Mutating an antibody Fv against a cyprinid Ig-like domain

The target is an Ig-like domain-containing protein from Cyprinidae.

Target sequence: MNRFICVFAVFINKVCLQVTVEGVIGGSVVLPCSSTEHHVKLHDTDVHWRHNGSNIVFDIIKGEDSLVLQDSEYKNRAESFPPEYLRRNFSIKLNNLQHIHAGKYICHITPSYEQKTVLLIINGV

Starting Fv, numbered sequentially along each chain: VH: EVQLLESGGDLIQPGGSLRLSCAASGVNFEEYDMSWVRQAPGKGLEWVSIIYFTGIPYYADSVKGRFTISRDNSKNTLYLQMHSLRAEDTAVYYCARDEPRYGMDVWGKGTTVTVSS VL: DIVMTQSPSFLSASVGDRVTITCRASQGISKYLAWYQQKPGKAPKLLIQAASTLQSGVPSRFSGSGSGTEFTLTISSLQPEDFATYYCQQNYYFPLTFGQGTKVEIK

The predicted pose of the binder on its target:
């Protein structure tokens, strides 16, 4: 279940789009991230998933999964969908959710200077 | 009100190193991407580097491998570490607050780097 | 790299004139173009984001239009304080790139 929450910066006259995803403790969710820039080659594409600023969830480097820098909290918890990369769908799945996994997730896509923001809300059982 | 102030510009010899700082005051520094833009004397603007609010950096090809952008969110400070300086790096260096696909809406006053023998 | 080309490079006009500056991208950038004003000895100032959205505090005589590869900045009635150099910038792909600038002088 995905919802858009728009945060207005009133004095800056900017629109910030953010997708909200809801999950439950012990459950799983998919965090959506797709690029519309299909003319960038996959092997030139980097994707960086971050949580609450700088916590490293999942990296895709030159079109290949890279877990070298992944924070231990996300080991064996974050899954990718490599067949979807050809469609420029870089969504990830988070498993076995706990309250600490709630918050803001950022998907950075380069070189296309794209950013997708997902707010994960986790409800109790 | 957001304000940016650069420092650390100097006269330096080719091959030298220099670190620029950009002190931010006002709004949530940690929520914004930050860029360095330079302007050679009498020339136009050239984007140098960006660091995302999440700490991920990107560089123009002309500086890749020689310059390192970084940020310290606890000090509201952006840095540009420059190594192997060349005469063509001579410019006024601006820091700017950036947002994806919108633009650089706050700029510092600039700091001057001169690279000459 | 996306090359941004401005036209004209230099423009002289009278107070009250309508001024148009064009910016051409070497490939499509959708609407992701910004316009900046820079006065001598000063930092650039963002005027317009996303091709046509005027920044807060920027006079309404400034406007922008275009998409894809062709963009314009218009000053509907030039004022003495509009004497400056104007830059377009694409922020669609890295590296971010600026036009070479258009210097506007008042007759």
């Amino acid at each position: 279940m995905n919802r858009f929450i728009c945060v207005f910066a009133v004095f800056i006259n900017k629109v910030c789009l953010q997708v909200t995803v809801e999950g439950v403790i012990g459950g799983s969710v998919v965090l959506p991230c797709s690029s519309t820039e299909h003319h960038v080659k996959l092997h030139d594409t980097d994707v960086h998933w971050r949580h609450n600023g700088s916590n490293i969830v999942f990296d895709i480097i030159k079109g290949e999964d890279s877990l070298v820098l992944q924070d231990s909290e996300y080991k064996n918890r974050a899954e990718s969908f490599p067949p979807e990369y050809l469609r420029r769908n870089f969504s990830i799945k988070l498993n076995n959710l706990q309250h600490i996994h709630a918050g803001k997730y950022i998907c950075h896509i380069t070189p296309s200077y794209e950013q997708k923001t997902v707010l994960l809300i986790i409800n109790g059982v | 009100e957001v304000q940016l102030l650069e420092s650390g510009g100097d006269l330096i010899q080719p091959g030298g190193s220099l670190r620029l700082s950009c002190a931010a005051s006002g709004v949530n520094f940690e929520e914004y991407d930050m860029s360095w833009v330079r302007q050679a004397p009498g020339k136009g603007l050239e984007w140098v580097s960006i660091i995302y609010f999440t700490g991920i950096p990107y560089y123009a090809d002309s500086v890749k491998g020689r310059f390192t952008i970084s940020r310290d969110n606890s000090k509201n400070t952006l840095y540009l570490q420059m190594h192997s300086l060349r005469a063509e790096d001579t410019a006024v260096y601006y820091c700017a607050r950036d947002e994806p696909r919108y633009g650089m809406d706050v700029w510092g006053k600039g700091t001057t780097v001169t690279v000459s023998s | 790299d996306i090359v941004m080309t401005q036209s004209p490079s230099f423009l002289s006009a009278s107070v009250g004139d309508r001024v148009t500056i064009t910016c051409r991208a070497s490939q499509g950038i959708s609407k992701y173009l910004a316009w900046y004003q820079q006065k001598p000895g000063k930092a650039p100032k963002l005027l317009i984001q996303a091709a046509s959205t005027l920044q807060s505090g920027v006079p309404s005589r400034f406007s922008g239009s275009g998409s894809g590869t062709e963009f314009t900045l218009t000053i509907s009635s030039l004022q003495p304080e509009d004497f400056a150099t104007y830059y377009c910038q694409q922020n669609y792909y890295f590296p971010l790139t600026f036009g070479q600038g258009t210097k506007v002088e008042i007759k």

All structures and effects on binding here are a model's predictions, not measurements.

The first step combines H:D33L and H:D98E (H: and L: mark the antibody's heavy and light chains; unprefixed residues are the target's). Both aspartates graze Y113, and H:D33 also grazes Q115. Predicted affinity falls. The leucine rests on Y113 and the glutamate hydrogen-bonds to it, while H:T54 loses I106, so the extra contact may come at a cost elsewhere. The starting design remains the reference.

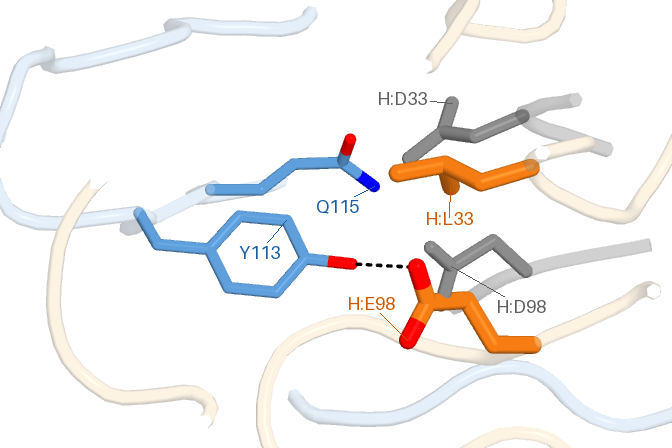
H:D33L and H:D98E near Y113 and Q115, with old side chains gray, new ones orange and target residues blue. Here and below, any dashes link polar atoms that lie close in one sampled model; the discussion ignores those that don't recur across predictions.

Next come H:E99R, H:Y102N and L:Y92M. In CDR-H3, H:E99 forms a salt bridge with K14 and H:Y102 hydrogen-bonds to the V15 backbone; in CDR-L3, L:Y92 hydrogen-bonds to E37. The variant is expected to be a stronger binder and becomes the reference. L:M92 lies against E37 and gains a backbone hydrogen bond with Y113, while H:D98 settles onto Y113 and H:R101 onto E37. That may outweigh putting arginine near the like-charged K14 and losing the V15 bond.

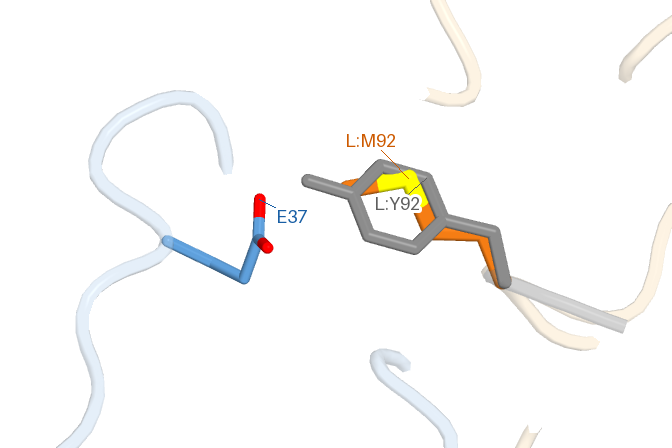
L:Y92M beside E37.

H:R99L replaces that arginine near K14, and L:F94N replaces a ring lying on T110, P111 and Y113. Predicted affinity drops sharply, and the model cannot place the antibody reliably. A small polar amide is plausibly a poor cover for this proline and tyrosine surface.

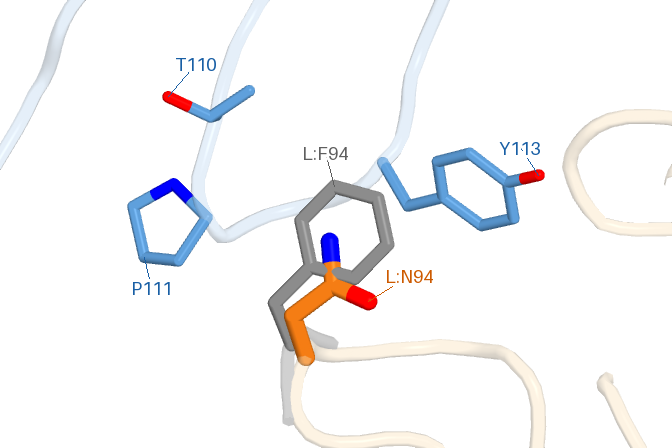
L:F94N with T110, P111 and Y113.

The following step tries H:Y52F, H:T54I and L:F94Y. In CDR-H2, H:Y52 covers H108, T110 and Y113, and H:T54 sits among R50, G53, I106 and H108, hydrogen-bonding to the last. L:F94 lies on T110, P111 and Y113. The result is expected to be a much weaker binder, with no dependable docking. Isoleucine cannot make threonine's side-chain hydrogen bond, though either ring change could also matter.

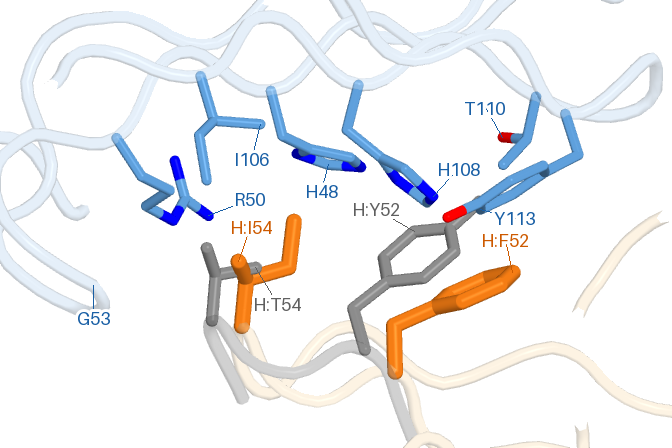
H:T54I and H:Y52F with target residues including R50, H108 and Y113.

H:R99K keeps the charge near K14, while H:P100I replaces a proline resting on Y113 and Q115. Predicted affinity decreases greatly, leaving the binding mode uncertain. Removing proline changes the loop's backbone preferences, and the branched replacement may fit badly.

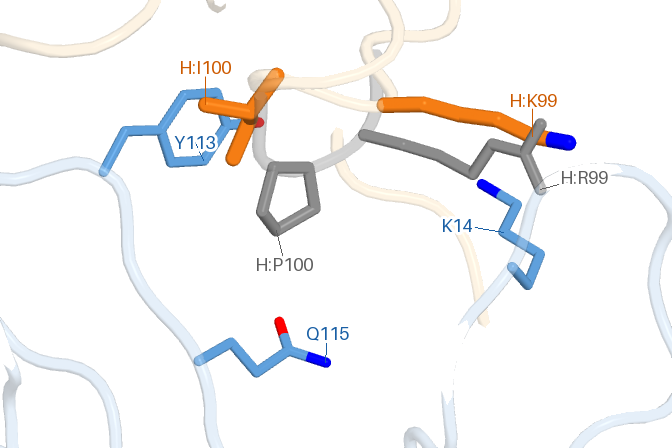
H:P100I and H:R99K overlaid on the earlier pose, with K14, Y113 and Q115.

Then come H:D33M, H:I56Q and L:L96V. H:D33 now hydrogen-bonds to Y113, H:I56 contacts H48, R50 and H108, and L:L96 just brushes Y113. Together they are expected to reduce affinity severely, and no convincing complex emerges. Losing the aspartate's bond or the isoleucine's nonpolar surface could be responsible.

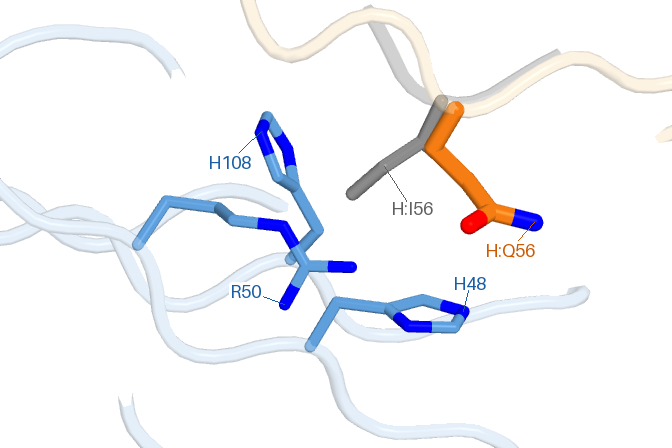
H:I56Q overlaid on the earlier pose, with H48, R50 and H108.

H:F53L and L:Y93M each remove an aromatic ring. H:F53 touches I106, and L:Y93 contacts V40 and S112 and hydrogen-bonds to E37. Predicted affinity rises, and both mutations enter the reference. Leucine keeps I106, methionine reaches V40, P111 and S112, and L:L96 closes on Y113. A flexible nonpolar chain may suit the valine and proline well enough to offset the lost bond.

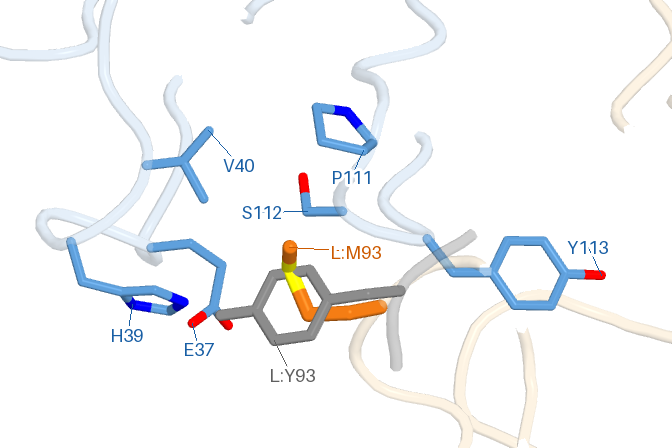
L:Y93M with target residues including V40, P111 and S112.

The next set is H:I56F, H:R99H and L:L54F. H:I56 contacts H48 and H108, whereas H:R99 only skims Y113 and L:L54 skims I12. This variant is expected to be a weaker binder. H:F56 keeps H48 but loses H108, and the other two stay peripheral, which suggests the ring is too bulky there.

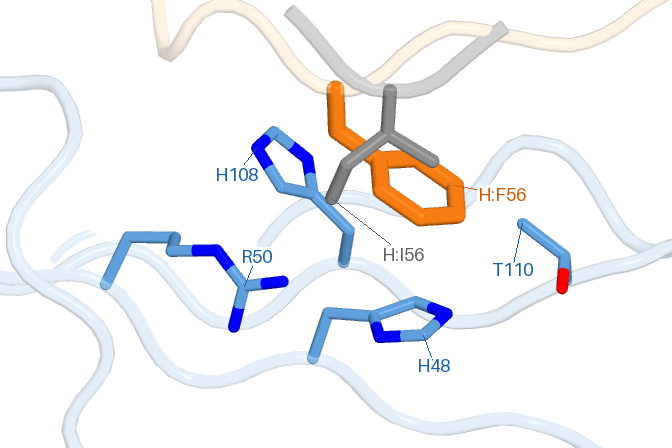
H:I56F with H48, R50, H108 and T110.

H:I50V, H:Y52H and L:F94I all shrink residues that surround Y113. H:Y52 also covers H108 and T110, and L:F94 covers T110 and P111. Predicted affinity falls steeply. Valine hardly reaches Y113, histidine gives up T110 and Y113 while bonding to Q115, and isoleucine keeps its backbone bond to P111 but loses packing there and on T110. H:T54 also comes off H108. The smaller side chains probably leave this patch underfilled.

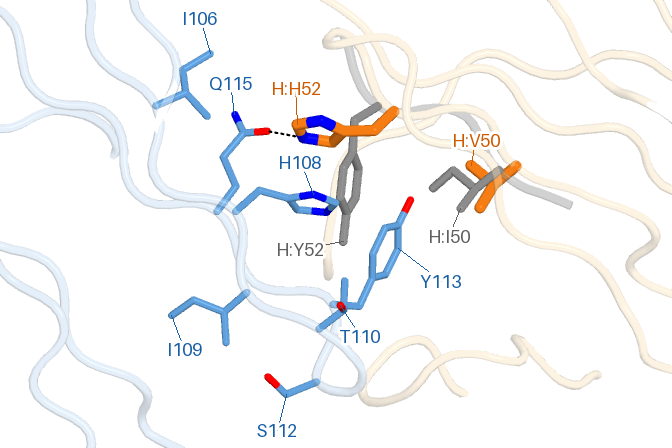
H:Y52H and H:I50V with target residues including H108, T110, Y113 and Q115.

Another step joins H:L53Q, H:T54L and L:M93Y. H:L53 touches I106, H:T54 hydrogen-bonds to H108, and L:M93 lies on V40, P111 and S112. These are expected to reduce affinity greatly, and the model settles on no trustworthy arrangement. Putting a polar group by I106 and a nonpolar one at the H108 bond may mismatch both sites.

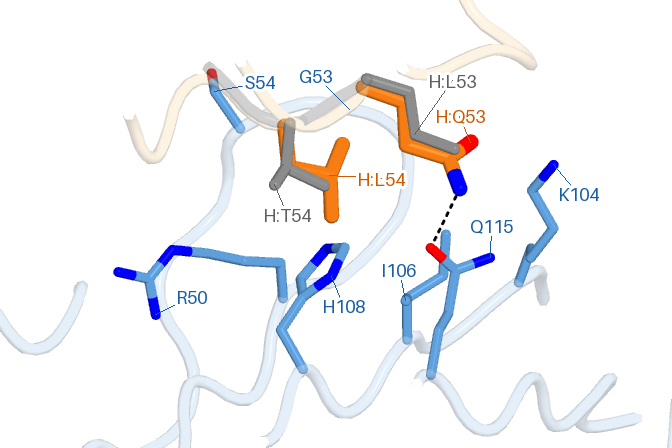
H:T54L and H:L53Q with target residues including R50, I106 and H108.

H:Y52W, H:I56V and H:P100G follow. The tyrosine spans H108, T110 and Y113, the isoleucine contacts H48 and H108, and the proline rests on Y113 and Q115. Predicted affinity increases, making this the reference. Tryptophan covers the same three residues with a broader ring, valine adds R50, and glycine leaves Y113 almost untouched. H:D98 takes over from H:D33 in hydrogen-bonding to Y113. A larger ring with smaller residues around it may seat better, though the mutations cannot be credited separately.

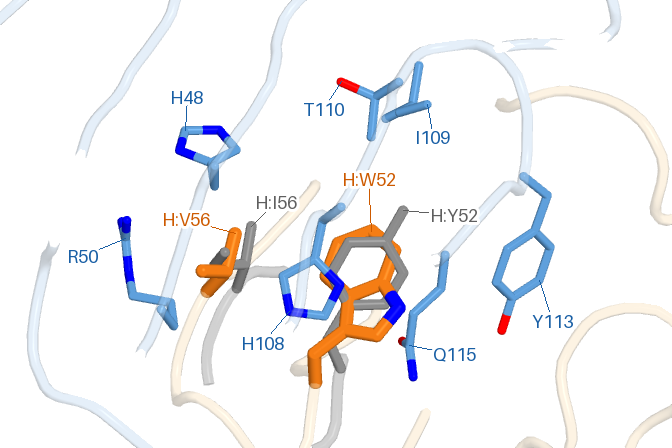
H:Y52W and H:I56V with target residues including R50, H108, T110 and Y113.

Next are H:T54D, H:V56L and H:G100W. Threonine and valine both contact R50 and H108, and glycine is at the edge of Y113. The design is expected to be a far weaker binder. Aspartate keeps the H108 bond, but both CDR-H2 replacements lose R50. H:W100 spreads over Y113, E114 and Q115, while H:D98 loses its packing on Y113 and H:R101 its bond to that residue's backbone, so the new bulk may displace better contacts.

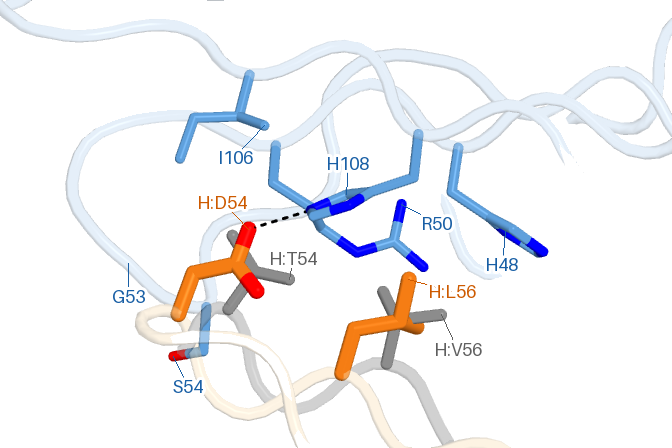
H:T54D and H:V56L with target residues including H48, R50 and H108.

H:F29S, H:V56I and L:M92Y come next. H:F29 has no lasting target contact, H:V56 touches H48, R50 and H108, and L:M92 lies against E37. Predicted affinity decreases sharply. Isoleucine keeps valine's partners and tyrosine adds H39 and a bond to E37, but H:Y58, H:D98 and L:M93 lose packing on T110, Y113 and V40, respectively. These shifts do not clearly explain so large a drop; H:F29 may be supporting CDR-H1 from within.

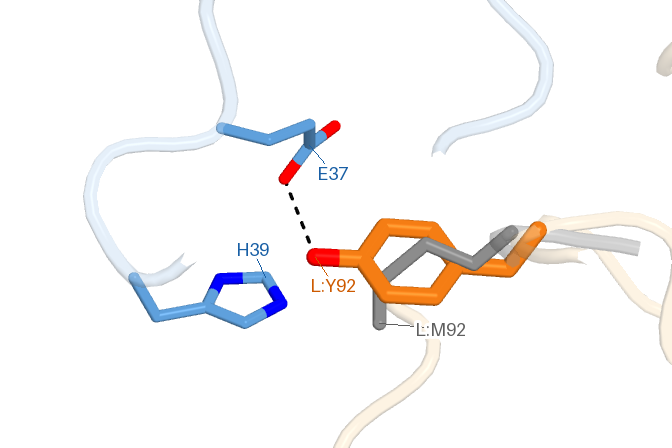
L:M92Y with E37 and H39.

Then H:T54S, H:Y58L and H:D98W are tried. H:T54 sits among R50, G53, I106 and H108, H:Y58 touches T110, and H:D98 hydrogen-bonds to Y113. They are expected to reduce affinity substantially. Serine keeps the H108 bond but loses G53 and I106, hinting that threonine's methyl matters too. Leucine still reaches T110, while tryptophan touches Y113 without the bond, and H:I50 loses contact with Y113.

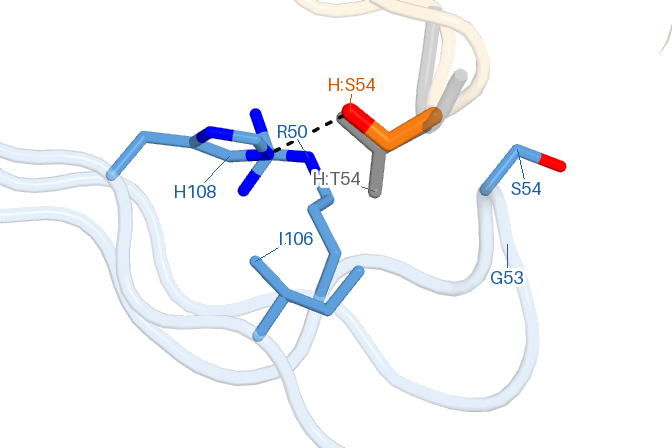
H:T54S with R50, G53, S54, I106 and H108.

H:T54N alters the same H108 partner, H:G100L enlarges the glycine near Y113, and L:T53Y changes a residue with no regular target contact. Predicted affinity falls a long way, and the docking becomes unreliable. Poor fit at either heavy-chain site is plausible.

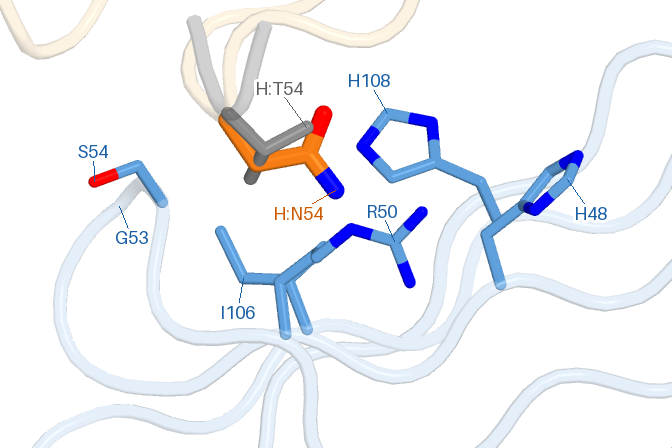
H:T54N with target residues including R50, I106 and H108.

H:V56I and H:G100A each add a single carbon, one beside H48, R50 and H108, the other at the edge of Y113. The variant is expected to be a weaker binder. Isoleucine keeps the same partners, alanine rests on Y113, and H:W52 gains a bond to H108. The contacts do not explain the loss, although subtle crowding or reduced loop freedom might.

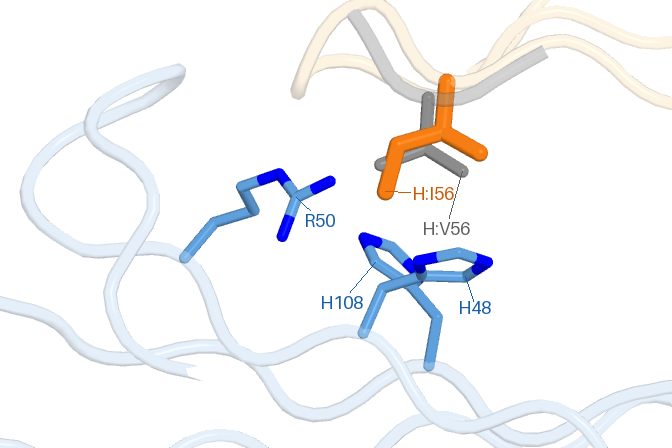
H:V56I with H48, R50 and H108.

H:L53M, H:T54K and H:Y58F change the residues that meet I106, H108 and T110, respectively. Predicted affinity drops heavily, with no credible placement on the target. A long, positive lysine near R50 is a likely suspect.

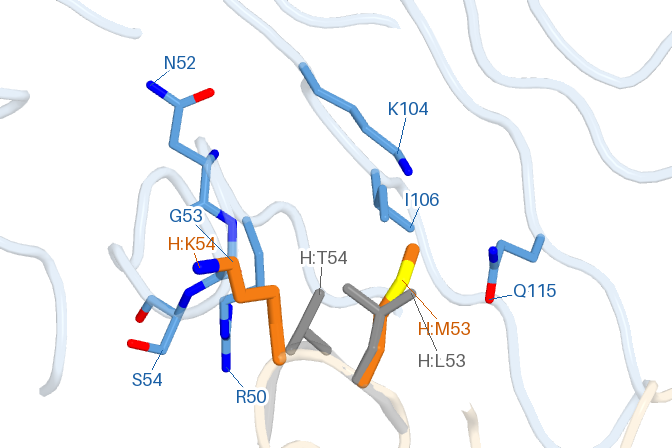
H:T54K and H:L53M overlaid on the earlier pose, with target residues including R50, K104 and I106.

The best design overall carries H:Y52W, H:F53L, H:I56V, H:E99R, H:P100G, H:Y102N, L:Y92M and L:Y93M. It is expected to be a much stronger binder than the start, and its interface is confidently modelled.

Final Fv: VH: EVQLLESGGDLIQPGGSLRLSCAASGVNFEEYDMSWVRQAPGKGLEWVSIIWLTGVPYYADSVKGRFTISRDNSKNTLYLQMHSLRAEDTAVYYCARDRGRNGMDVWGKGTTVTVSS VL: DIVMTQSPSFLSASVGDRVTITCRASQGISKYLAWYQQKPGKAPKLLIQAASTLQSGVPSRFSGSGSGTEFTLTISSLQPEDFATYYCQQNMMFPLTFGQGTKVEIK

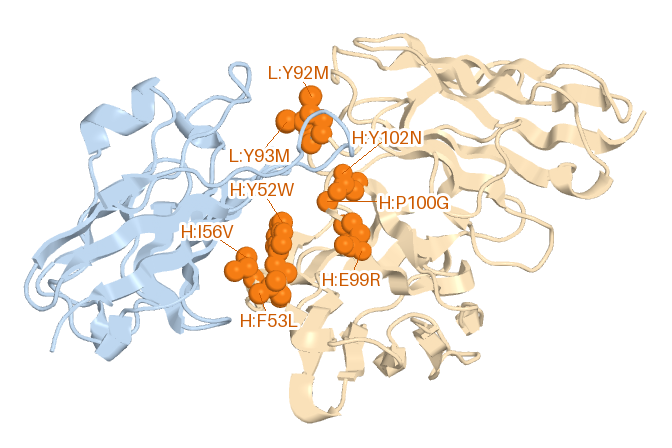
The final complex, with the target pale blue, the binder pale orange and side chains that differ from the start as orange spheres.

For this target, the predictions favor enclosing Y113 and covering the neighboring H108, T110 and P111. That means large aromatics at H:W52 and L:F94, nonpolar support from H:I50 and L:L96, H:Y58 on T110, and a short hydrogen-bonding side chain at H:D98. On the strand face around R50, I106 and H108, they favor compact residues: H:L53, H:V56 and especially H:T54, which offers both a hydroxyl and a methyl. Along the loop from E37 to V40, they favor flexible methionines at L:M92 and L:M93, with H:R101 supplying a salt bridge to E37.

The predictions argue against replacing H:T54 or L:F94, shrinking the ring at H:W52, and adding bulk at H:V56 or H:G100, even when it creates contacts. Every step changes several residues, so these preferences are inferred from combinations.